# Shaping a minibinder for a Kineococcus immunity protein

The target is immunity protein 50 of a polymorphic toxin system from Kineococcus, possibly a single domain of it: MNLDDLLWMDLTESEEGPDNVFADPDLLLESSLVSVHVDALSSQVALLIDLRTCPSFGSADTAVLLARGVTSTAWKAAQRSTSFTAWTILGFDVDEDDDEVTLHLACNPGASLTVVATEAFFVTGVVPGIGAGQPDYGDAAAVVRAGVAHWHSPISVDEVQRLQL

The starting design is an 89-residue minibinder: MEEVKEKLIRKADKIKIYEAGDNLIFEIGGVRYEYSAKEKFEDIANEVKEIVIEVYKKANIKDKDDIIMLLVRLKVIDIIVSKFLKRKQ

Predicted structure:
């Protein structure tokens, strides 16, 4: 399956592990935000996350944070002069309310993403062919693109975590 | 027989981390530092963090974004050492 197929799937929560990404704001520490995909048709937002620099989630190299029932999405970032930026995740906070979940992601260089939704999933896995480590984003575009997952990349899913009201 | 094969478990910037059997190995600035699962958390984590801090000091790193990344890496070292020791106990 490809990463973008996750938006259209009935995802079933795995029974694995005590690590709950929605409860521990430090689990995504030093991972990288690669892409934010807003699907208006289905009211979903998907975050593509590079786990290769992150100490968590075992041998997984890639994650998708998928929000469903989305009513608000706000990305704010420092101005950059380079073609590519390594948006390193500093923390991921979840605020639950009776009607909604607010997902907040903070990055370095200065950036933040806020998503308001009714349900969320965190999917980890392995994307073949991207290598053991994050590429140098100062390299040629073709080298960077070959070393980073994208929404059409195949994935072998390891774990699915779920947050629902 | 203990496994001598090294498995790369993390690569970020100029820091590589390997696991080899009951040993945790940090490669920082081209120098390798090896620790046994029999050592205490403090003896591993504090030493490695001091080494990383010295690398940043010698590179005269002053930029705010780079200082934030140093702090992130110190916290990540604590996480890696803690998880390694929990797996091996």
């Amino acid at each position: 399956m490809n990463l973008d197929d996750l938006l259209w799937m009935d995802l079933t929560e795995s029974e694995e592990g005590p690590d709950n990404v929605f409860a521990d704001p430090d689990l995504l520490l030093e991972s990288s935000l690669v892409s934010v995909h807003v699907d208006a048709l289905s009211s979903q937002v998907a975050l593509l996350i590079d786990l290769r620099t992150c100490p968590s989630f075992g041998s997984a190299d890639t994650a998708v944070l998928l929000a469903r029932g989305v009513t608000s999405t706000a990305w704010k970032a420092a101005q950059r002069s380079t073609s590519f930026t390594a948006w390193t995740i500093l923390g991921f906070d979840v605020d639950e309310d009776d009607d909604e979940v607010t997902l907040h992601l903070a990055c370095n260089p200065g950036a933040s993403l806020t998503v308001v939704a009714t349900e969320a999933f965190f999917v980890t896995g392995v994307v073949p062919g991207i290598g053991a480590g994050q590429p140098d984003y100062g390299d040629a575009a073709a080298v960077v693109r070959a070393g980073v997952a994208h929404w059409h990349s195949p994935i072998s899913v390891d774990e699915v975590q779920r947050l629902q009201l | 027989m203990e496994e001598v094969k090294e498995k790369l478990i993390r690569k970020a910037d100029k820091i590589k981390i390997y696991e080899a059997g009951d040993n945790l190995i940090f490669e920082i600035g081209g120098v390798r530092y090896e620790y046994s699962a029999k050592e205490k958390f403090e003896d591993i984590a504090n030493e490695v963090k001091e080494i990383v801090i010295e690398v940043y000091k010698k590179a005269n790193i002053k930029d705010k974004d780079d200082i934030i990344m140093l702090l992130v890496r110190l916290k990540v070292i604590d996480i890696i050492v803690s998880k390694f020791l929990k797996r091996k106990q």

The target's site includes helical D26, strand residues E30, T88, L90 and N108, and loop residues L29, T53, P55, S56 and P109. The binder faces it with strand 1 and helix 2. All structures and binding outcomes here are computed predictions, not measurements.

Each trial makes a substitution in the binder and is compared with the running best, initially the starting design.

## Around target E30

Problem 1. R10->Y would impair predicted recognition of the target. True?

Solution. Not true; predicted recognition improves. On binder strand 1, arginine forms a salt bridge with target E30 and a hydrogen bond to the target T53 backbone. Tyrosine hydrogen-bonds to E30 and rests against both residues. A ring that supplies packing along with a polar bond seems to outweigh the lost charge. Y10 is carried forward.

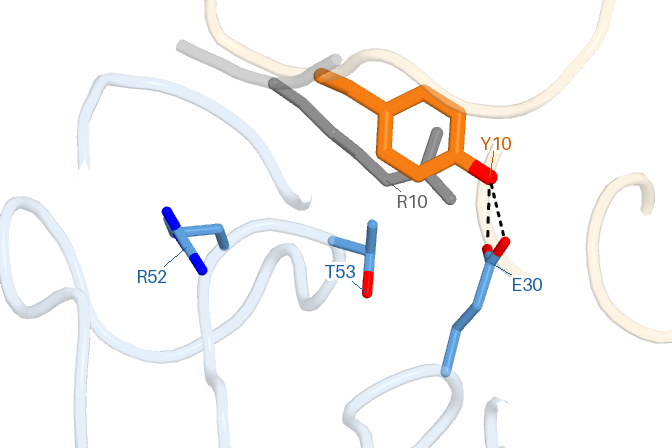
R10->Y beside target E30, R52 and T53, with the old side chain gray, the new one orange and target residues blue. These views use one predicted model apiece and draw its polar contacts as dashes; a bond that most other predictions lack is treated as absent in the text.

Problem 2. Gain, loss or no change in predicted affinity from V76->S?

Solution. A predicted gain. Valine, on binder helix 2, lies against target L29 and P55. Serine gives up L29, keeps P55 and hydrogen-bonds to target E30, so its small hydroxyl probably helps satisfy that carboxylate. Other shifts may contribute: binder K83 trades its salt bridge with target D19 for a hydrogen bond to the P55 backbone, while binder I68 and M69 lose some packing. S76 joins the running best.

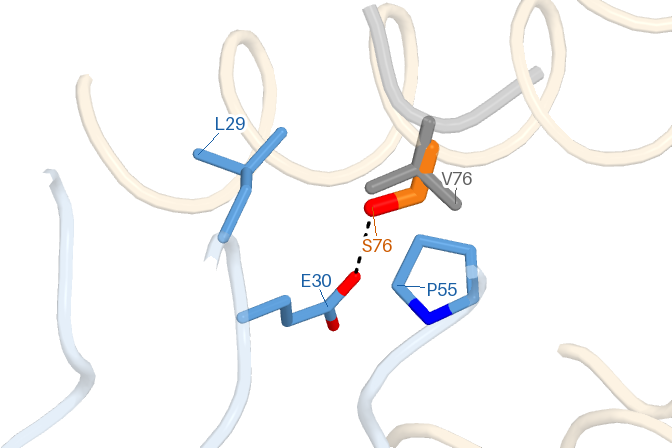
V76->S with target L29, E30 and P55.

## Target D26 and the P55 loop

Problem 3. Is the target predicted to be bound less tightly after K75->E?

Solution. Yes, far less tightly in the prediction. Lysine on binder helix 2 pairs with target D26 and leans on target L29. With glutamate, the binder cannot be placed reliably, so its new contacts are unknown. Repulsion between two acids is a likely cause. K75 stays.

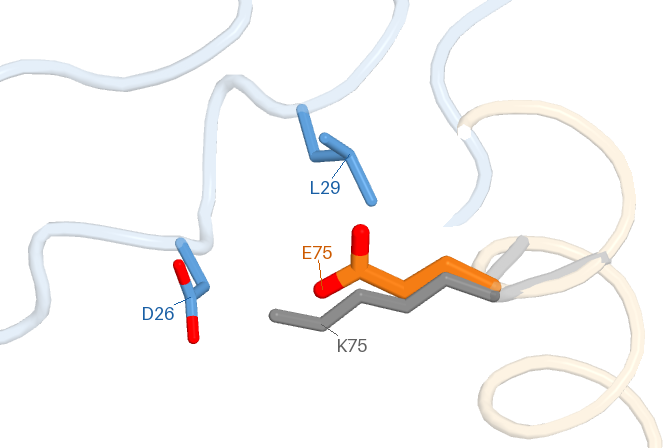
K75->E, laid onto the earlier design's pose, with target D26 and L29.

Problem 4. Does K83->V confer improved predicted recognition?

Solution. No, predicted recognition worsens. This helix 2 lysine donates hydrogen bonds to the backbone of target P55 and S56. Valine, short and without a side-chain donor, makes no lasting contact, which plausibly explains the loss. Elsewhere, binder I68 regains target L90 and binder Y10 leaves target T53. K83 is retained.

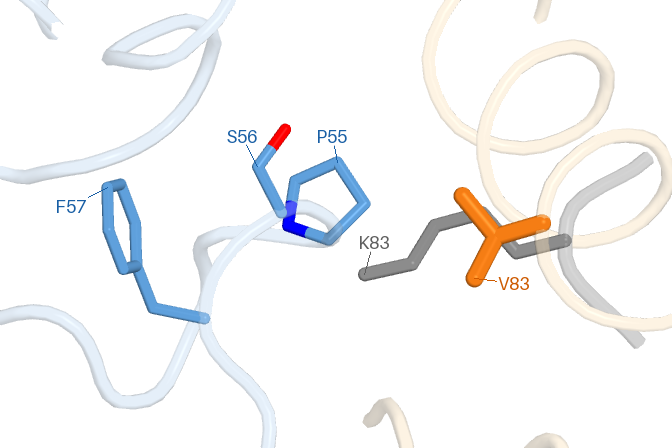
K83->V near target P55, S56 and F57.

Problem 5. Categorise the predicted effect of I80->L: affinity-enhancing, affinity-reducing or affinity-neutral.

Solution. It is predicted to be roughly neutral. Isoleucine on binder helix 2 sits against target P55, which leucine only grazes. Binder K83 also loses its bond to the P55 backbone but settles against target S56. The exact fit at position 80 appears to matter little. I80 remains.

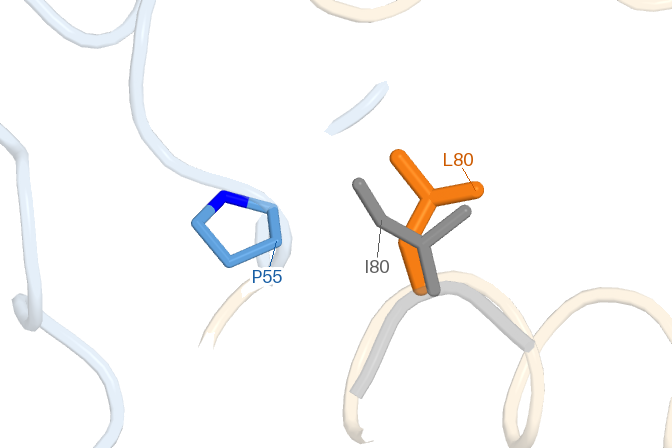
I80->L beside target P55.

## A binder loop and the N108 patch

Problem 6. D13->P would weaken predicted recognition. True?

Solution. Not true; recognition is predicted to improve. Neither residue in this binder loop keeps contact with the target. Elsewhere, binder I68 picks up target L90, binder K75 adds packing on target D26, and binder Y10 slips off target T53. Proline may stiffen the loop, but the contacts offer no direct explanation. P13 enters the running best.

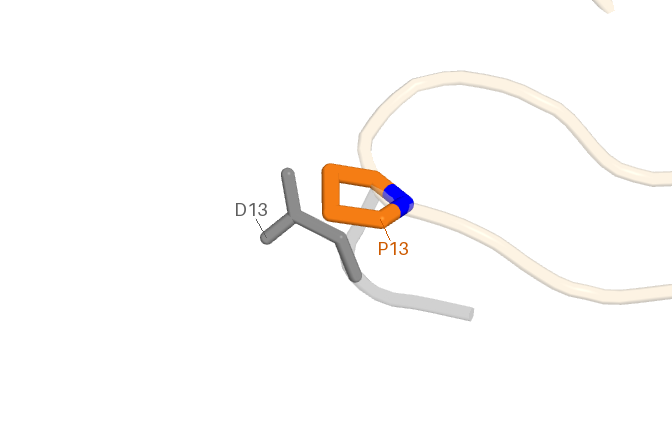
D13->P, with no target residue close enough to draw.

Problem 7. Should we expect gain, loss or no change from D65->N?

Solution. Essentially no change in predicted affinity. At this helix 2 position, both residues lie against target P109 and bond to target N108 through the binder's backbone. That bond needs no particular side chain, which may be why removing the charge matters little. D65 stays.

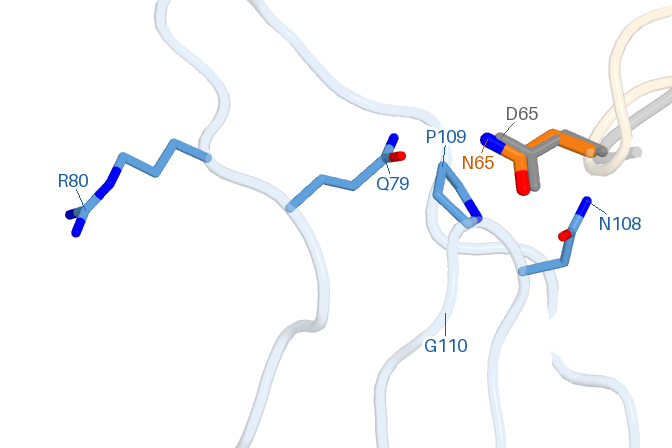
D65->N among target Q79, R80, N108, P109 and G110.

Problem 8. Will the modelled binding be less tight after I68->L?

Solution. Yes, modelled binding is less tight. Isoleucine and leucine, equally large but differently branched, both reach from binder helix 2 to target L90 and N108. The contacts do not explain the difference. I68 is kept.

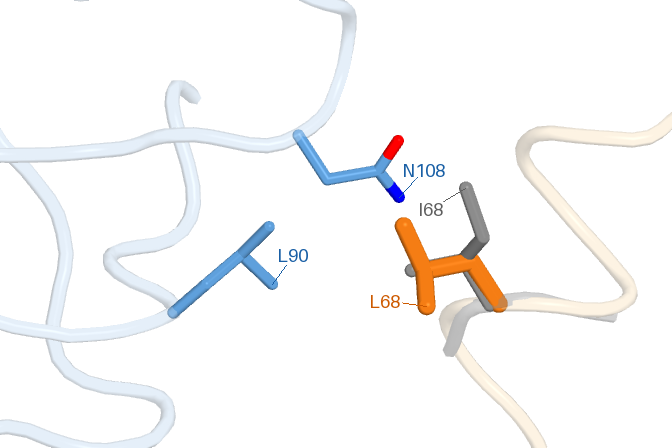
I68->L against target L90 and N108.

## Binder strand 1 and the middle of helix 2

Problem 9. Does Y10->R improve computed recognition of the target?

Solution. No, computed recognition worsens. Arginine restores the salt bridge with target E30 and touches target T53, but tyrosine's packing on E30 disappears. Binder I68, M69 and K75 also lose packing, although binder K83 gains some. As in trial 1, a charge pair seems no replacement for the ring and its hydroxyl. Y10 remains.

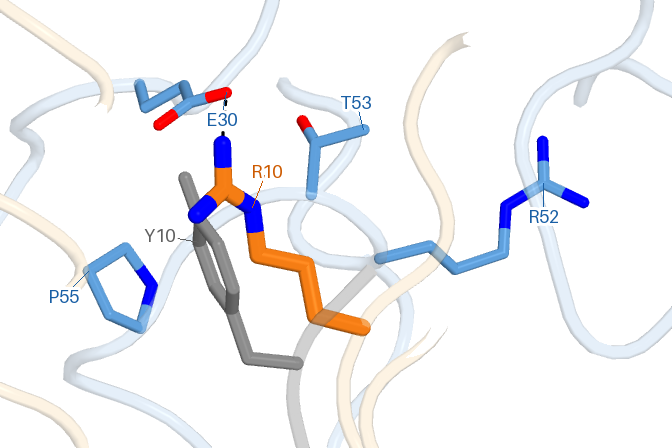
Y10->R with target E30, R52, T53 and P55.

Problem 10. Is R73->V predicted to enhance affinity, reduce it or leave it alone?

Solution. It is predicted to reduce affinity greatly. Arginine on binder helix 2 forms a salt bridge with target E30, whereas valine scarcely reaches it. With position 10 uncharged, this probably leaves the acid without its positive partner. R73 stays.

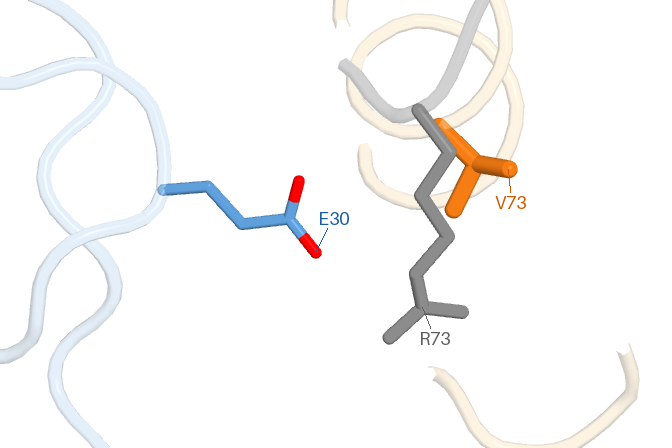
R73->V facing target E30.

Problem 11. I68->M would impair modelled recognition. True?

Solution. Not true; modelled recognition holds about steady. Flexible methionine covers target L90 and N108 as isoleucine does, suggesting that branching is not required here. The running best keeps I68.

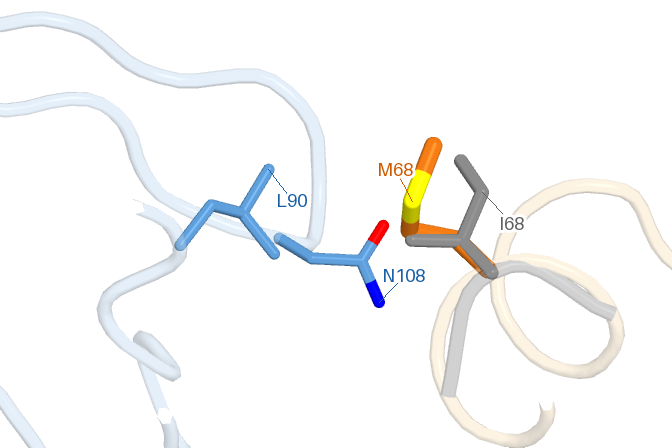
I68->M beside target L90 and N108.

Problem 12. Does the prediction show gain, loss or no change for I79->K?

Solution. It shows a loss. Isoleucine on binder helix 2 rests on target P55. Lysine keeps that contact and extends to target D26 and L29, but forms no salt bridge, while binder K75 loses its packing on D26. The new lysine may crowd its similarly charged neighbour, so touching more of the target need not help. I79 is retained.

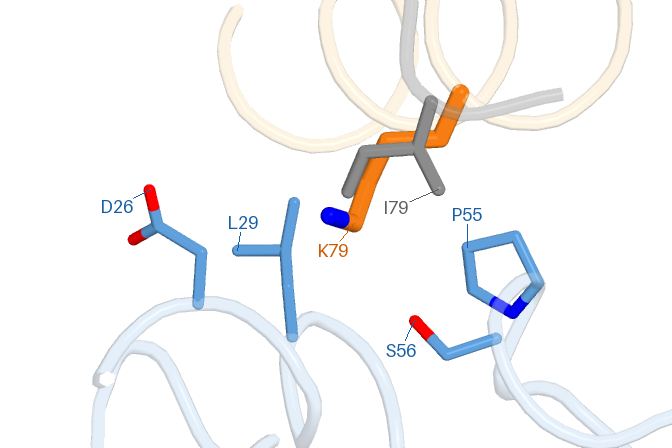
I79->K with target D26, L29, P55 and S56.

Problem 13. Is looser binding expected after K75->Y?

Solution. Yes, binding is expected to loosen. Tyrosine preserves the packing on target D26 and L29 but reduces the salt bridge with D26 to a hydrogen bond, and binder I68 loses target L90. Alongside trial 3, this suggests a preference for positive charge, with a neutral residue costing less than an acid. K75 remains.

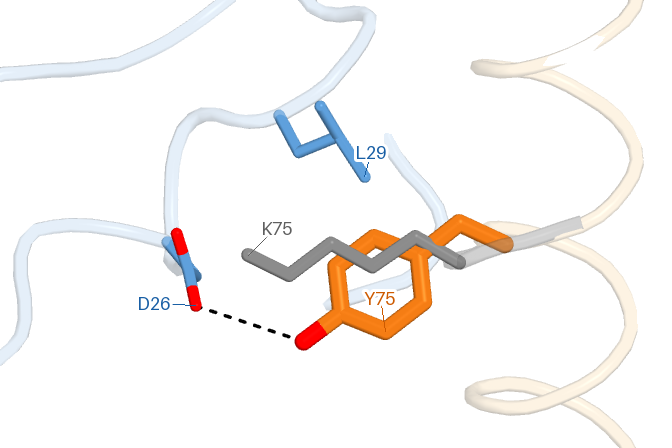
K75->Y against target D26 and L29.

Problem 14. Does I68->T bring better predicted recognition?

Solution. No; predicted recognition is about the same. Smaller, more polar threonine still meets target L90 and N108. Since threonine and methionine are tolerated while leucine fares worse, neither size nor hydrophobicity alone explains this position. I68 stays.

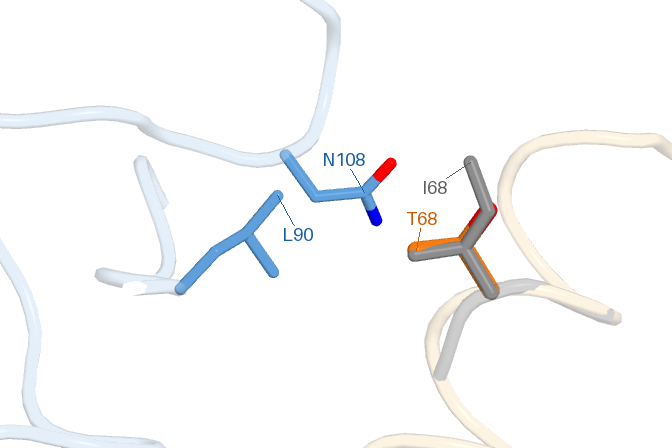
I68->T next to target L90 and N108.

Problem 15. Classify Y10->H by predicted affinity: enhancing, reducing or neutral.

Solution. Affinity-reducing, as predicted from the model. Histidine lies against target T53 but loses tyrosine's hydrogen bond and packing with target E30, and binder K75 loses its packing on target D26. A ring alone seems insufficient, perhaps because histidine lacks tyrosine's reach. Y10 is kept.

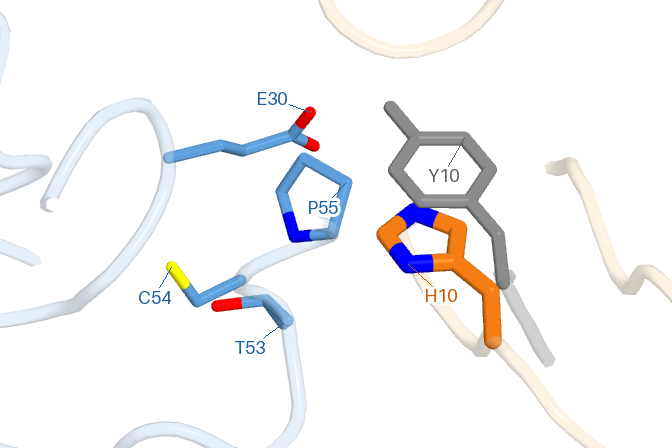
Y10->H with target E30, T53, C54 and P55.

## The whole interface

The best design overall carries R10->Y + V76->S + D13->P. It is predicted to bind far better than the start, with a confidently modelled interface.

Its sequence is: MEEVKEKLIYKAPKIKIYEAGDNLIFEIGGVRYEYSAKEKFEDIANEVKEIVIEVYKKANIKDKDDIIMLLVRLKSIDIIVSKFLKRKQ

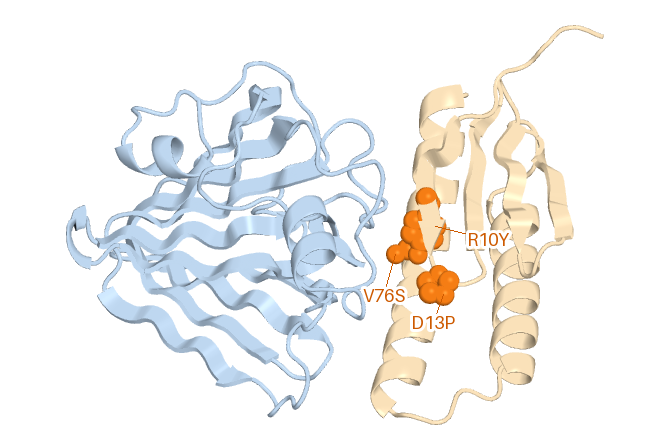
The final complex, with the target pale blue, the binder pale orange and side chains that differ from the start as orange spheres.

The predictions favor surrounding target E30 with complementary binder side chains: R73 for charge, Y10 for a hydrogen bond with packing, and S76 for a small hydroxyl. They also favor positive K75 opposite target D26, a long donor such as K83 for the target S56 backbone, and proline at binder loop position 13.

Binder I79 and I80 provide nonpolar packing on target P55, with leucine tolerated at 80. Binder M69 covers target T88 and N108, and binder V72 covers target L29 and E30, though neither is varied here. Near N108, binder position 65 accepts aspartate or asparagine, and 68 accepts isoleucine, methionine or threonine.

The predictions weigh most heavily against glutamate at binder position 75 and valine at 73. They also disfavor arginine or histidine at 10, leucine at 68, tyrosine at 75, lysine at 79 and valine at 83.